The starting design is a 64-residue minibinder that lays a helix and a strand against its target, a bacterial retropepsin domain-containing protein. All structures and outcomes described here are computed, and no experiment supports the predicted differences in binding.

Target sequence: MKFQWKHGLIWISLTLGYDGQEYTIDNCIVDTGSASTAVDINIVPFNYQKPAIIKMLFGIGGGEQEVVSQEVDSLKLGQETFKNINIEFGDLAVDFGINGFIGTDLLSQFLLSIDFIKQEIMFSKQTE

Starting design: MTPEQRRLARKLVKAIRDDRDPAAAMRYVAALLRAGASADEQNDVLARELPDLHFRVEKAEANN

Computed backbone of the complex, before any changes:
Amino acid sequence: MKFQWKHGLIWISLTLGYDGQEYTIDNCIVDTGSASTAVDINIVPFNYQKPAIIKMLFGIGGGEQEVVSQEVDSLKLGQETFKNINIEFGDLAVDFGINGFIGTDLLSQFLLSIDFIKQEIMFSKQTE
Amino acid sequence: MTPEQRRLARKLVKAIRDDRDPAAAMRYVAALLRAGASADEQNDVLARELPDLHFRVEKAEANN
Repeated sequence: MKFQWKHGLIWISLTLGYDGQEYTIDNCIVDTGSASTAVDINIVPFNYQKPAIIKMLFGIGGGEQEVVSQEVDSLKLGQETFKNINIEFGDLAVDFGINGFIGTDLLSQFLLSIDFIKQEIMFSKQTE
Repeated sequence: MTPEQRRLARKLVKAIRDDRDPAAAMRYVAALLRAGASADEQNDVLARELPDLHFRVEKAEANN
């Protein structure tokens, strides 16, 4: 799939299935330095009736970020779909229009191919 | 709980129940932790005031 190369980062769109609805989320960062995948909590009408865990995440430099972990119906990256997975929700949009980041919890399942000349990224489960 | 912790706990409950503002709720959880209210203490409040919800507070390490 195509990616945008801006601010030194890789930006893609993903599709989130949540409570029987689909949401296309632009401006998500592919982040191999992040252990967890997160999206902006304002993307969806958040469901308090589903199980959820509020977590405090601490970054380098002592920054704090509050997130809530909850199961979503699906997350689609290019041609690959994860079903019934947990992701983090946080108040991300205040940070330069970031709507999400894809971490190694999901990325580690692929042969990740990045072509900066063509600005293309592939998520491959095949060894070929 | 201290008087400050009780004030923050009321704001947490209001953010969830009345305002439906999950971002504010997360900020009140953080403020309660910084004020010395443990995850267990906050979970006791949530279980008492919002018994129909499946929220739990957990402190976790972030990736860098």

The binder's strand and the loop before it form backbone hydrogen bonds with target Ala52, Ile54 and Met56, while binder Phe55 rests against target Phe46, Tyr48, Ala52 and Ile54. On the binder's second helix, Pro22, Met26, Val29 and Ala30 cover a largely nonpolar surface, and Arg27 and Arg34 form salt bridges with target Asp91 and Glu64, respectively. Each trial mutates the parent sequence, meaning the best design so far, and is compared with it. Residues belong to the binder unless marked as the target's.

Trial 1, Asn64Gln, leaves predicted binding about the same. The terminal residue trades its contact with target Ile60 for one with target Ala35, so the longer amide finds a different partner with no evident gain.

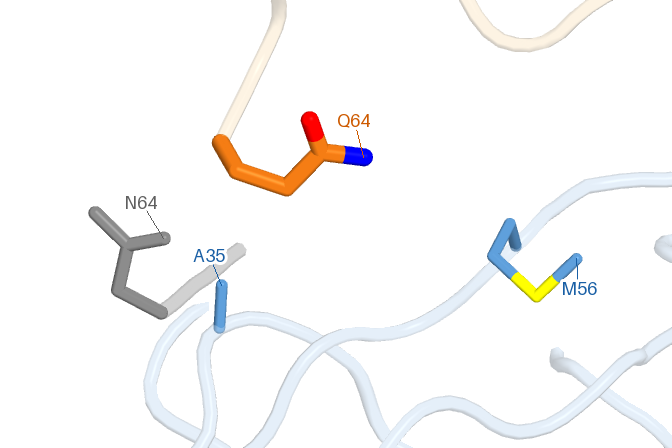
Asn64Gln near target Ala35 and Met56, with the old binder laid onto the new pose, the old side chain gray, the new one orange and target residues blue. Throughout, dashed lines are the polar contacts of just the one model drawn; the description keeps to bonds found in a majority of the models.

In trial 2, Ile16Lys+Leu33Phe is predicted to weaken binding. In the parent sequence, Ile16 of the first helix lies against target Tyr48 and Leu33 of the second grazes target Met56, but the variant cannot be placed reliably. Replacing a nonpolar side chain with a charged one may be responsible, although this trial does not separate the mutations.

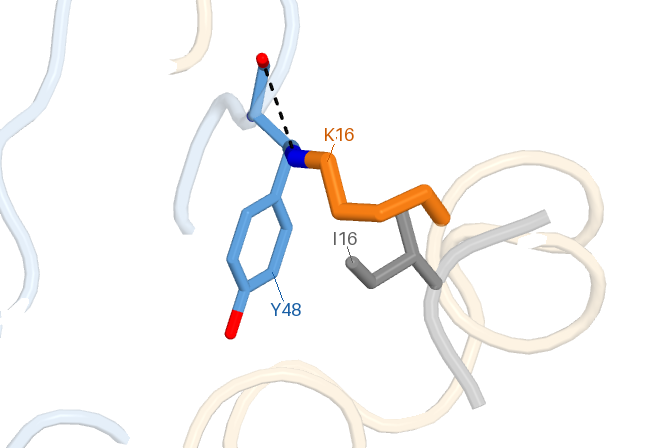
Ile16Lys beside target Tyr48.

Trial 3, Leu33Phe+His54Asn, ranks level with the parent sequence. Phe33 makes no lasting contact with the target. Loop residue 54 stays against target Pro51 but exchanges hydrogen bonds to target Gln49 and Ala52 for a backbone bond to target Tyr48. Nearby, Asp52 gains a hydrogen bond to target Gln49 and Pro22 loses touch with target Tyr48, changes that may cancel out.

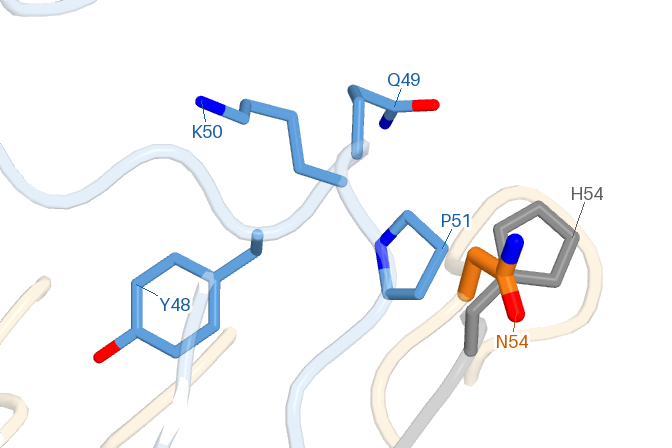
His54Asn with target Tyr48, Gln49, Lys50 and Pro51.

Trial 4 tests His54Asn alone and is also neutral in silico. Asn54 loses the hydrogen bond to target Gln49 but pairs its backbone with target Tyr48 and Ala52, while Arg20 settles against target Tyr48. Backbone bonds do not require histidine, which may explain the tolerance. Comparison with trial 3 suggests that Leu33Phe adds little in this background.

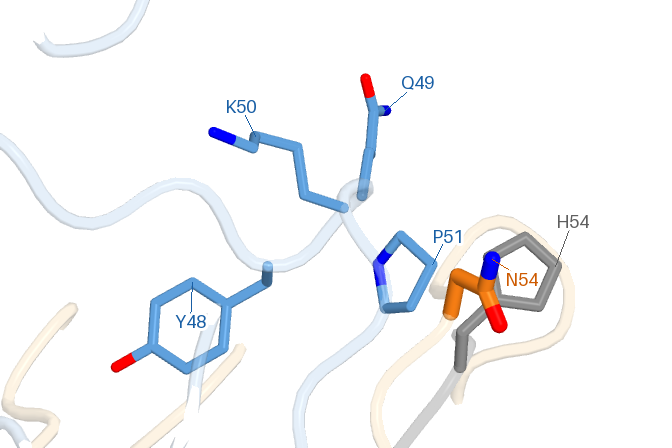
His54Asn beside the target loop from Tyr48 to Pro51.

Ala60Gly, in trial 5, is expected neither to help nor to hurt. In the strand, Ala60 contacts target Lys55 and pairs with the backbone of target Met56, whereas glycine only brushes these residues and target Phe58. The contacts do not explain why this loosening carries no apparent cost.

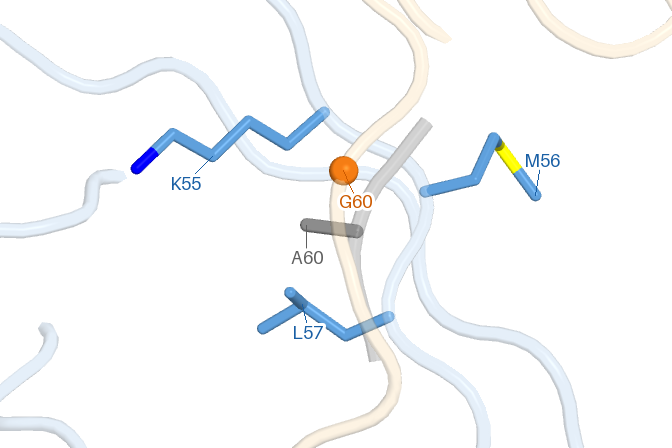
Ala60Gly opposite target Lys55, Met56 and Leu57.

With Val57Ser, trial 6 underperforms in silico. Val57 makes only marginal contact with target Ile54, yet the serine variant has no dependable pose. Serine offers little nonpolar surface and favors strands less than valine does, so it may poorly support the segment that pairs with the target.

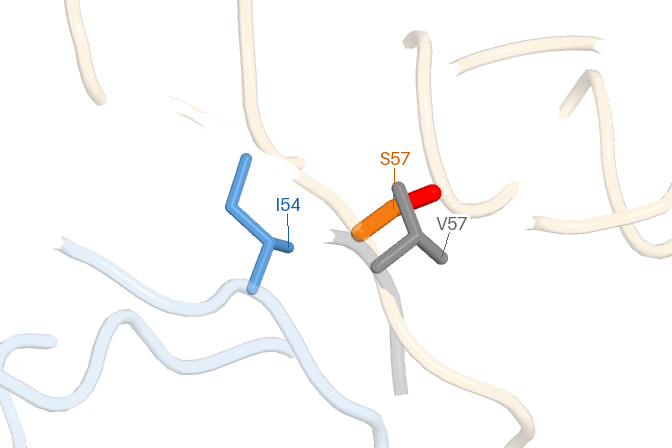
Val57Ser next to target Ile54.

Trial 7 introduces Arg20Ile+Ala62Trp, and the ranking hardly moves. Both loop positions lose contact: residue 20 gives up its light touch on target Tyr48, and Trp62 only skims target Phe58, against which alanine sits closely. Arg56 gains contact with target Ile53, which may compensate, while His54 loses its hydrogen bond to target Gln49.

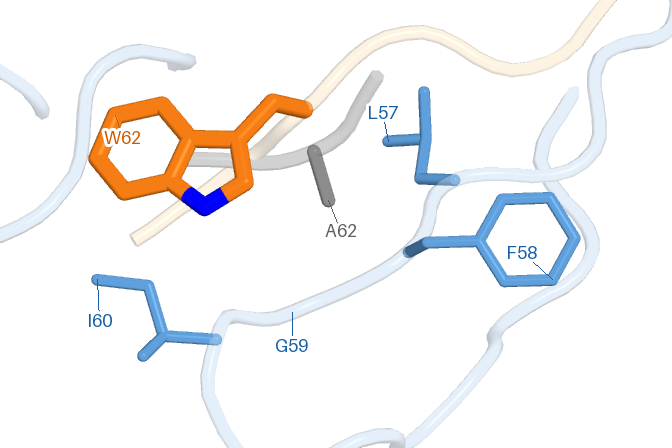
Ala62Trp with target Leu57, Phe58, Gly59 and Ile60.

In trial 8, Val57Arg is about as likely to bind as the parent sequence, by the model. Arginine lies more fully against target Ile54 and forms a salt bridge with target Glu66. The pose shifts, however, and among other rearrangements Pro22 leaves target Tyr48 and Ala30 leaves target Met56. These losses plausibly offset the new charge pair.

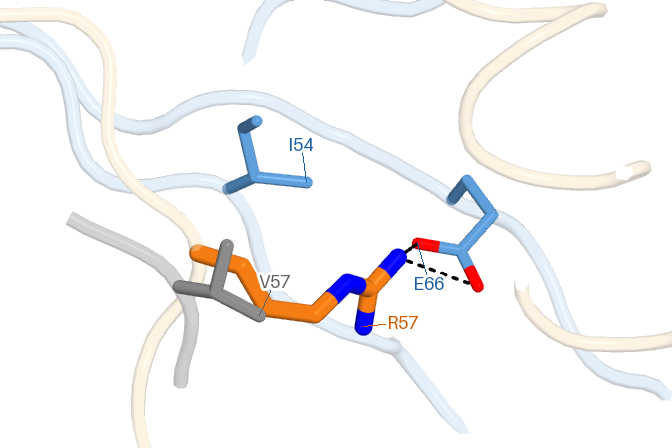
Val57Arg with target Ile54 and Glu66.

Trial 9, Asn63Tyr, produces no clear change in predicted binding. Asparagine lightly touches target Ala35 and Phe58, and tyrosine is just as loosely placed by target Gly33 and Phe58, so the ring appears to find no pocket. The hydrogen bond from His54 to target Gln49 is lost.

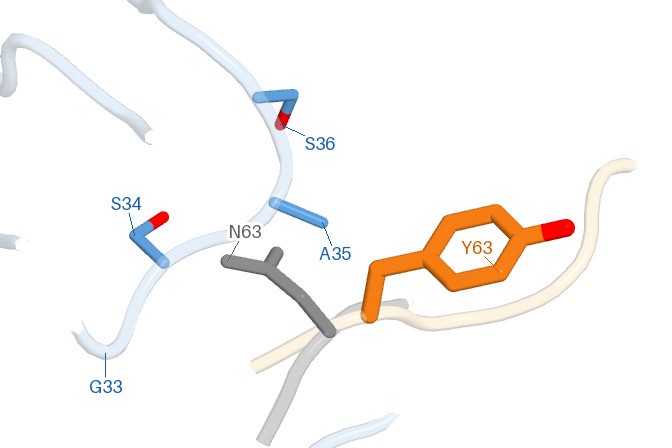
Asn63Tyr near target Gly33, Ser34, Ala35 and Ser36.

Ala60Val ranks about the same in trial 10. Valine keeps both the contact with target Lys55 and the backbone bond to target Met56, and its extra bulk reaches nothing new. The starting design remains the parent sequence.

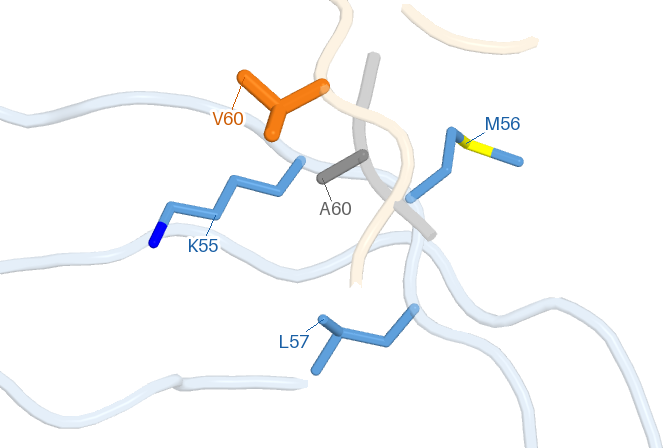
Ala60Val opposite target Lys55, Met56 and Leu57.

Trial 11, Ala23Val+Leu33Phe, is predicted to strengthen binding greatly, and both mutations are carried forward. Val23 retains alanine's contact with target Asp91, and Phe33 now sits firmly on target Met56. Arg20 gains packing and a backbone hydrogen bond with target Tyr48, while Pro22 and Leu53 ease away from that residue and His54 loses its bond to target Gln49. Larger nonpolar groups near both ends of the helix may seat it better. Phe33 brings no gain in trial 3, which points to Val23 or the combination, but Val23 is not tested alone.

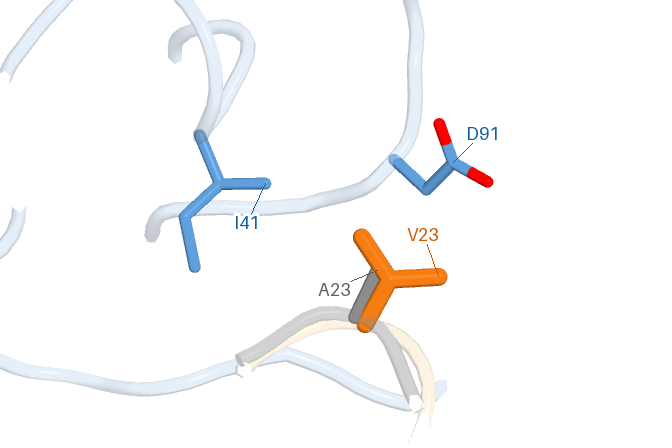
Ala23Val with target Ile41 and Asp91.

Pro22Trp+Val23Tyr ranks far lower in trial 12. The parent residues fit against target Ile41 and Asp91, respectively, whereas the variant yields no trustworthy pose. Adjacent large rings probably crowd the start of the helix, though either could be the main cause.

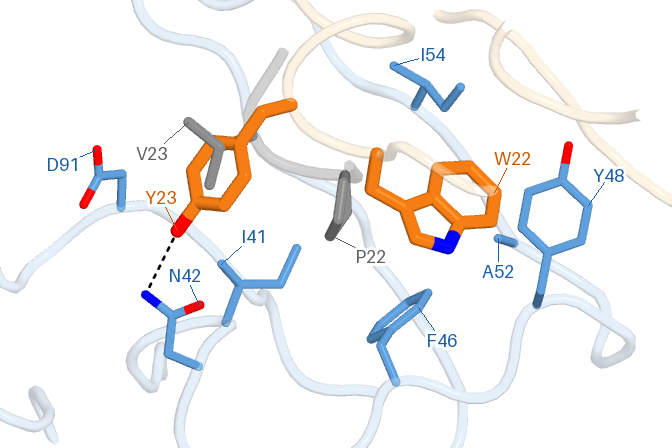
Pro22Trp+Val23Tyr among target Ile41, Phe46, Tyr48, Ile54 and Asp91.

In trial 13, Glu61Pro outperforms the parent sequence in silico and is retained. Glutamate has no stable partner on the target, but proline lies against target Phe58. Ala60 also gains a backbone bond to that residue, and Lys59 contacts target Met56. Proline rings pack well against aromatic rings, and their rigidity may hold this end of the strand in position for pairing.

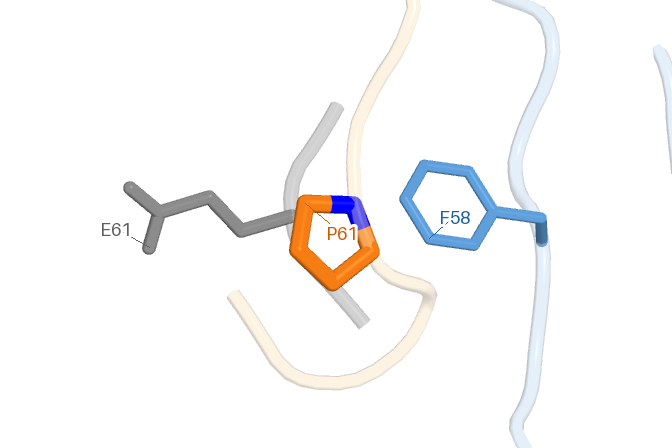
Glu61Pro beside target Phe58.

Pro61Met, in trial 14, is expected to hurt. Methionine only grazes target Phe58, and Lys59 loses contact with target Met56. A flexible nonpolar chain thus seems unable to substitute for the compact ring, and Pro61 stays.

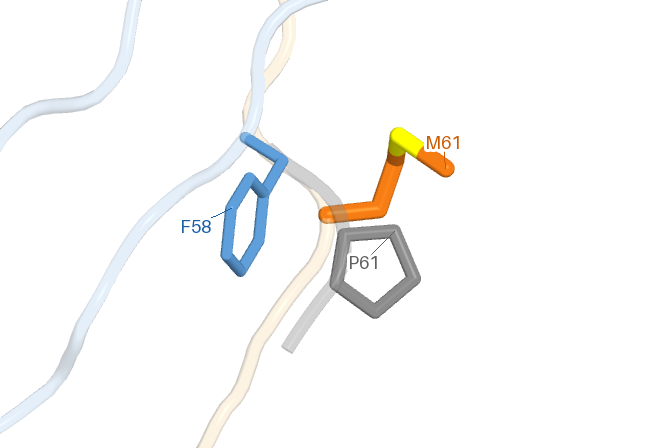
Pro61Met beside target Phe58.

Trial 15, Arg20Gln+Leu53Phe, is less likely to bind, by the model, and is set aside. Gln20 preserves arginine's packing and backbone hydrogen bond with target Tyr48, and Phe53 meets that tyrosine more closely than leucine does. The contacts therefore do not account for the decline, and neither loop mutation can be singled out.

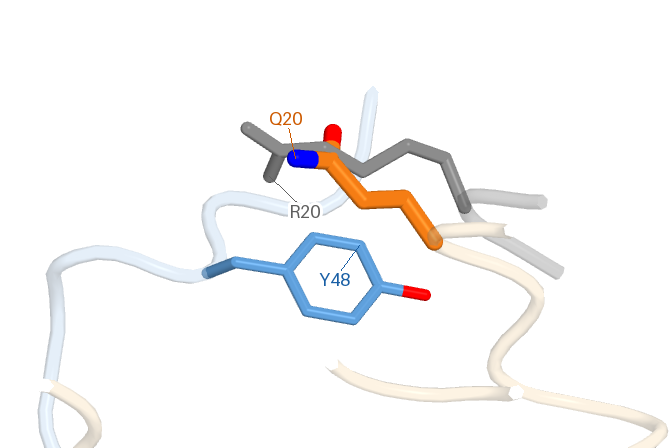
Arg20Gln next to target Tyr48.

Pro22Ile ranks higher in trial 16 and joins the parent sequence. In this comparison proline contacts target Ile41 and Tyr48. Isoleucine keeps both, reaches target Phe46 and Val68, and adds a backbone hydrogen bond to target Tyr48, although Ile16 loses contact with that residue. The branched side chain likely fills the hydrophobic patch better, and replacing proline also provides a backbone NH able to donate a hydrogen bond.

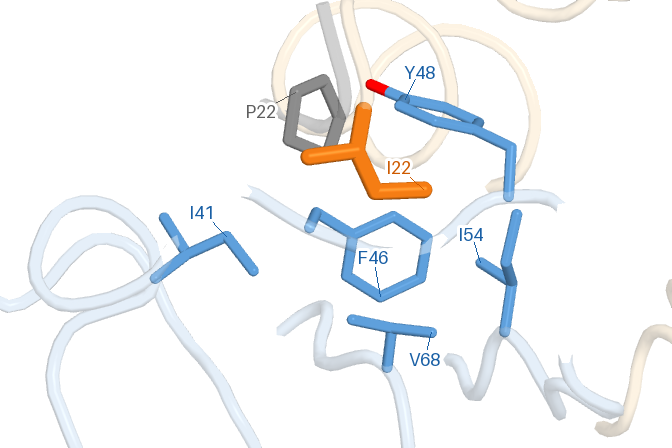
Pro22Ile among target Ile41, Phe46, Tyr48, Ile54 and Val68.

In trial 17, Arg20Lys+Val57Arg is predicted to weaken binding sharply and is not kept. Lys20 retains the contacts with target Tyr48, but Arg57 only brushes target Ile53, Ile54 and Met56, without the salt bridge of trial 8. Glu58 gains a salt bridge with target Lys55 while losing its contact with target Ile53 and its backbone bond to target Met56, and Phe33 also leaves that methionine. Disturbed strand pairing and helix packing may explain the drop, which cannot be assigned to either mutation alone.

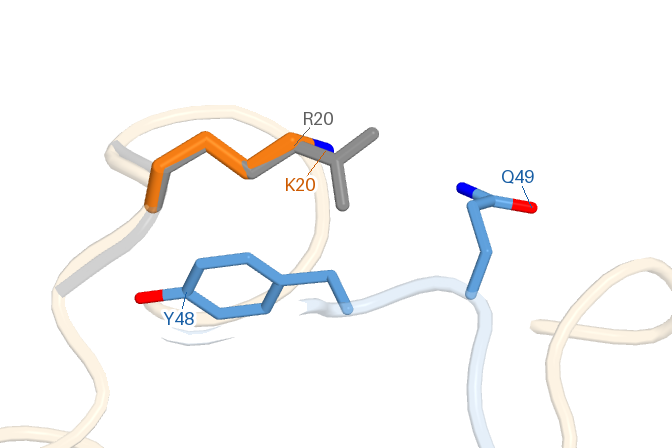
Arg20Lys with target Tyr48 and Gln49.

The best design carries Pro22Ile+Ala23Val+Leu33Phe+Glu61Pro. It ranks far higher than the starting design, and its interface is predicted with confidence.

Final design: MTPEQRRLARKLVKAIRDDRDIVAAMRYVAALFRAGASADEQNDVLARELPDLHFRVEKAPANN

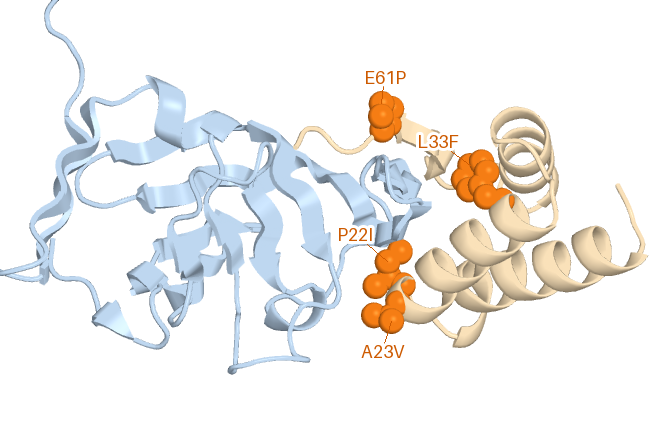
The final complex, with the target pale blue, the binder pale orange and side chains that differ from the start shown as orange spheres.

For this target, the predictions favor a binder that pairs its backbone with target Ala52, Ile54, Met56 and Phe58, with an aromatic residue at 55 against target Phe46 and Tyr48 and a proline at 61 against target Phe58. On the helix, they favor a branched hydrophobic residue at 22 and valine at 23 together with phenylalanine at 33. The best design also keeps nonpolar Met26, Val29 and Ala30 and the salt bridges from Arg27 and Arg34 to target Asp91 and Glu64, although these positions, like Phe55, are never varied.

The substitutions tried at 54, 60 and 62 to 64 make little predicted difference. The predictions disfavor serine at 57, methionine or glutamate at 61, and large rings at 22 and 23 together. They also advise caution with lysine at 16, glutamine or lysine at 20, phenylalanine at 53 and arginine at 57, each of which appears in a lower-ranking pair.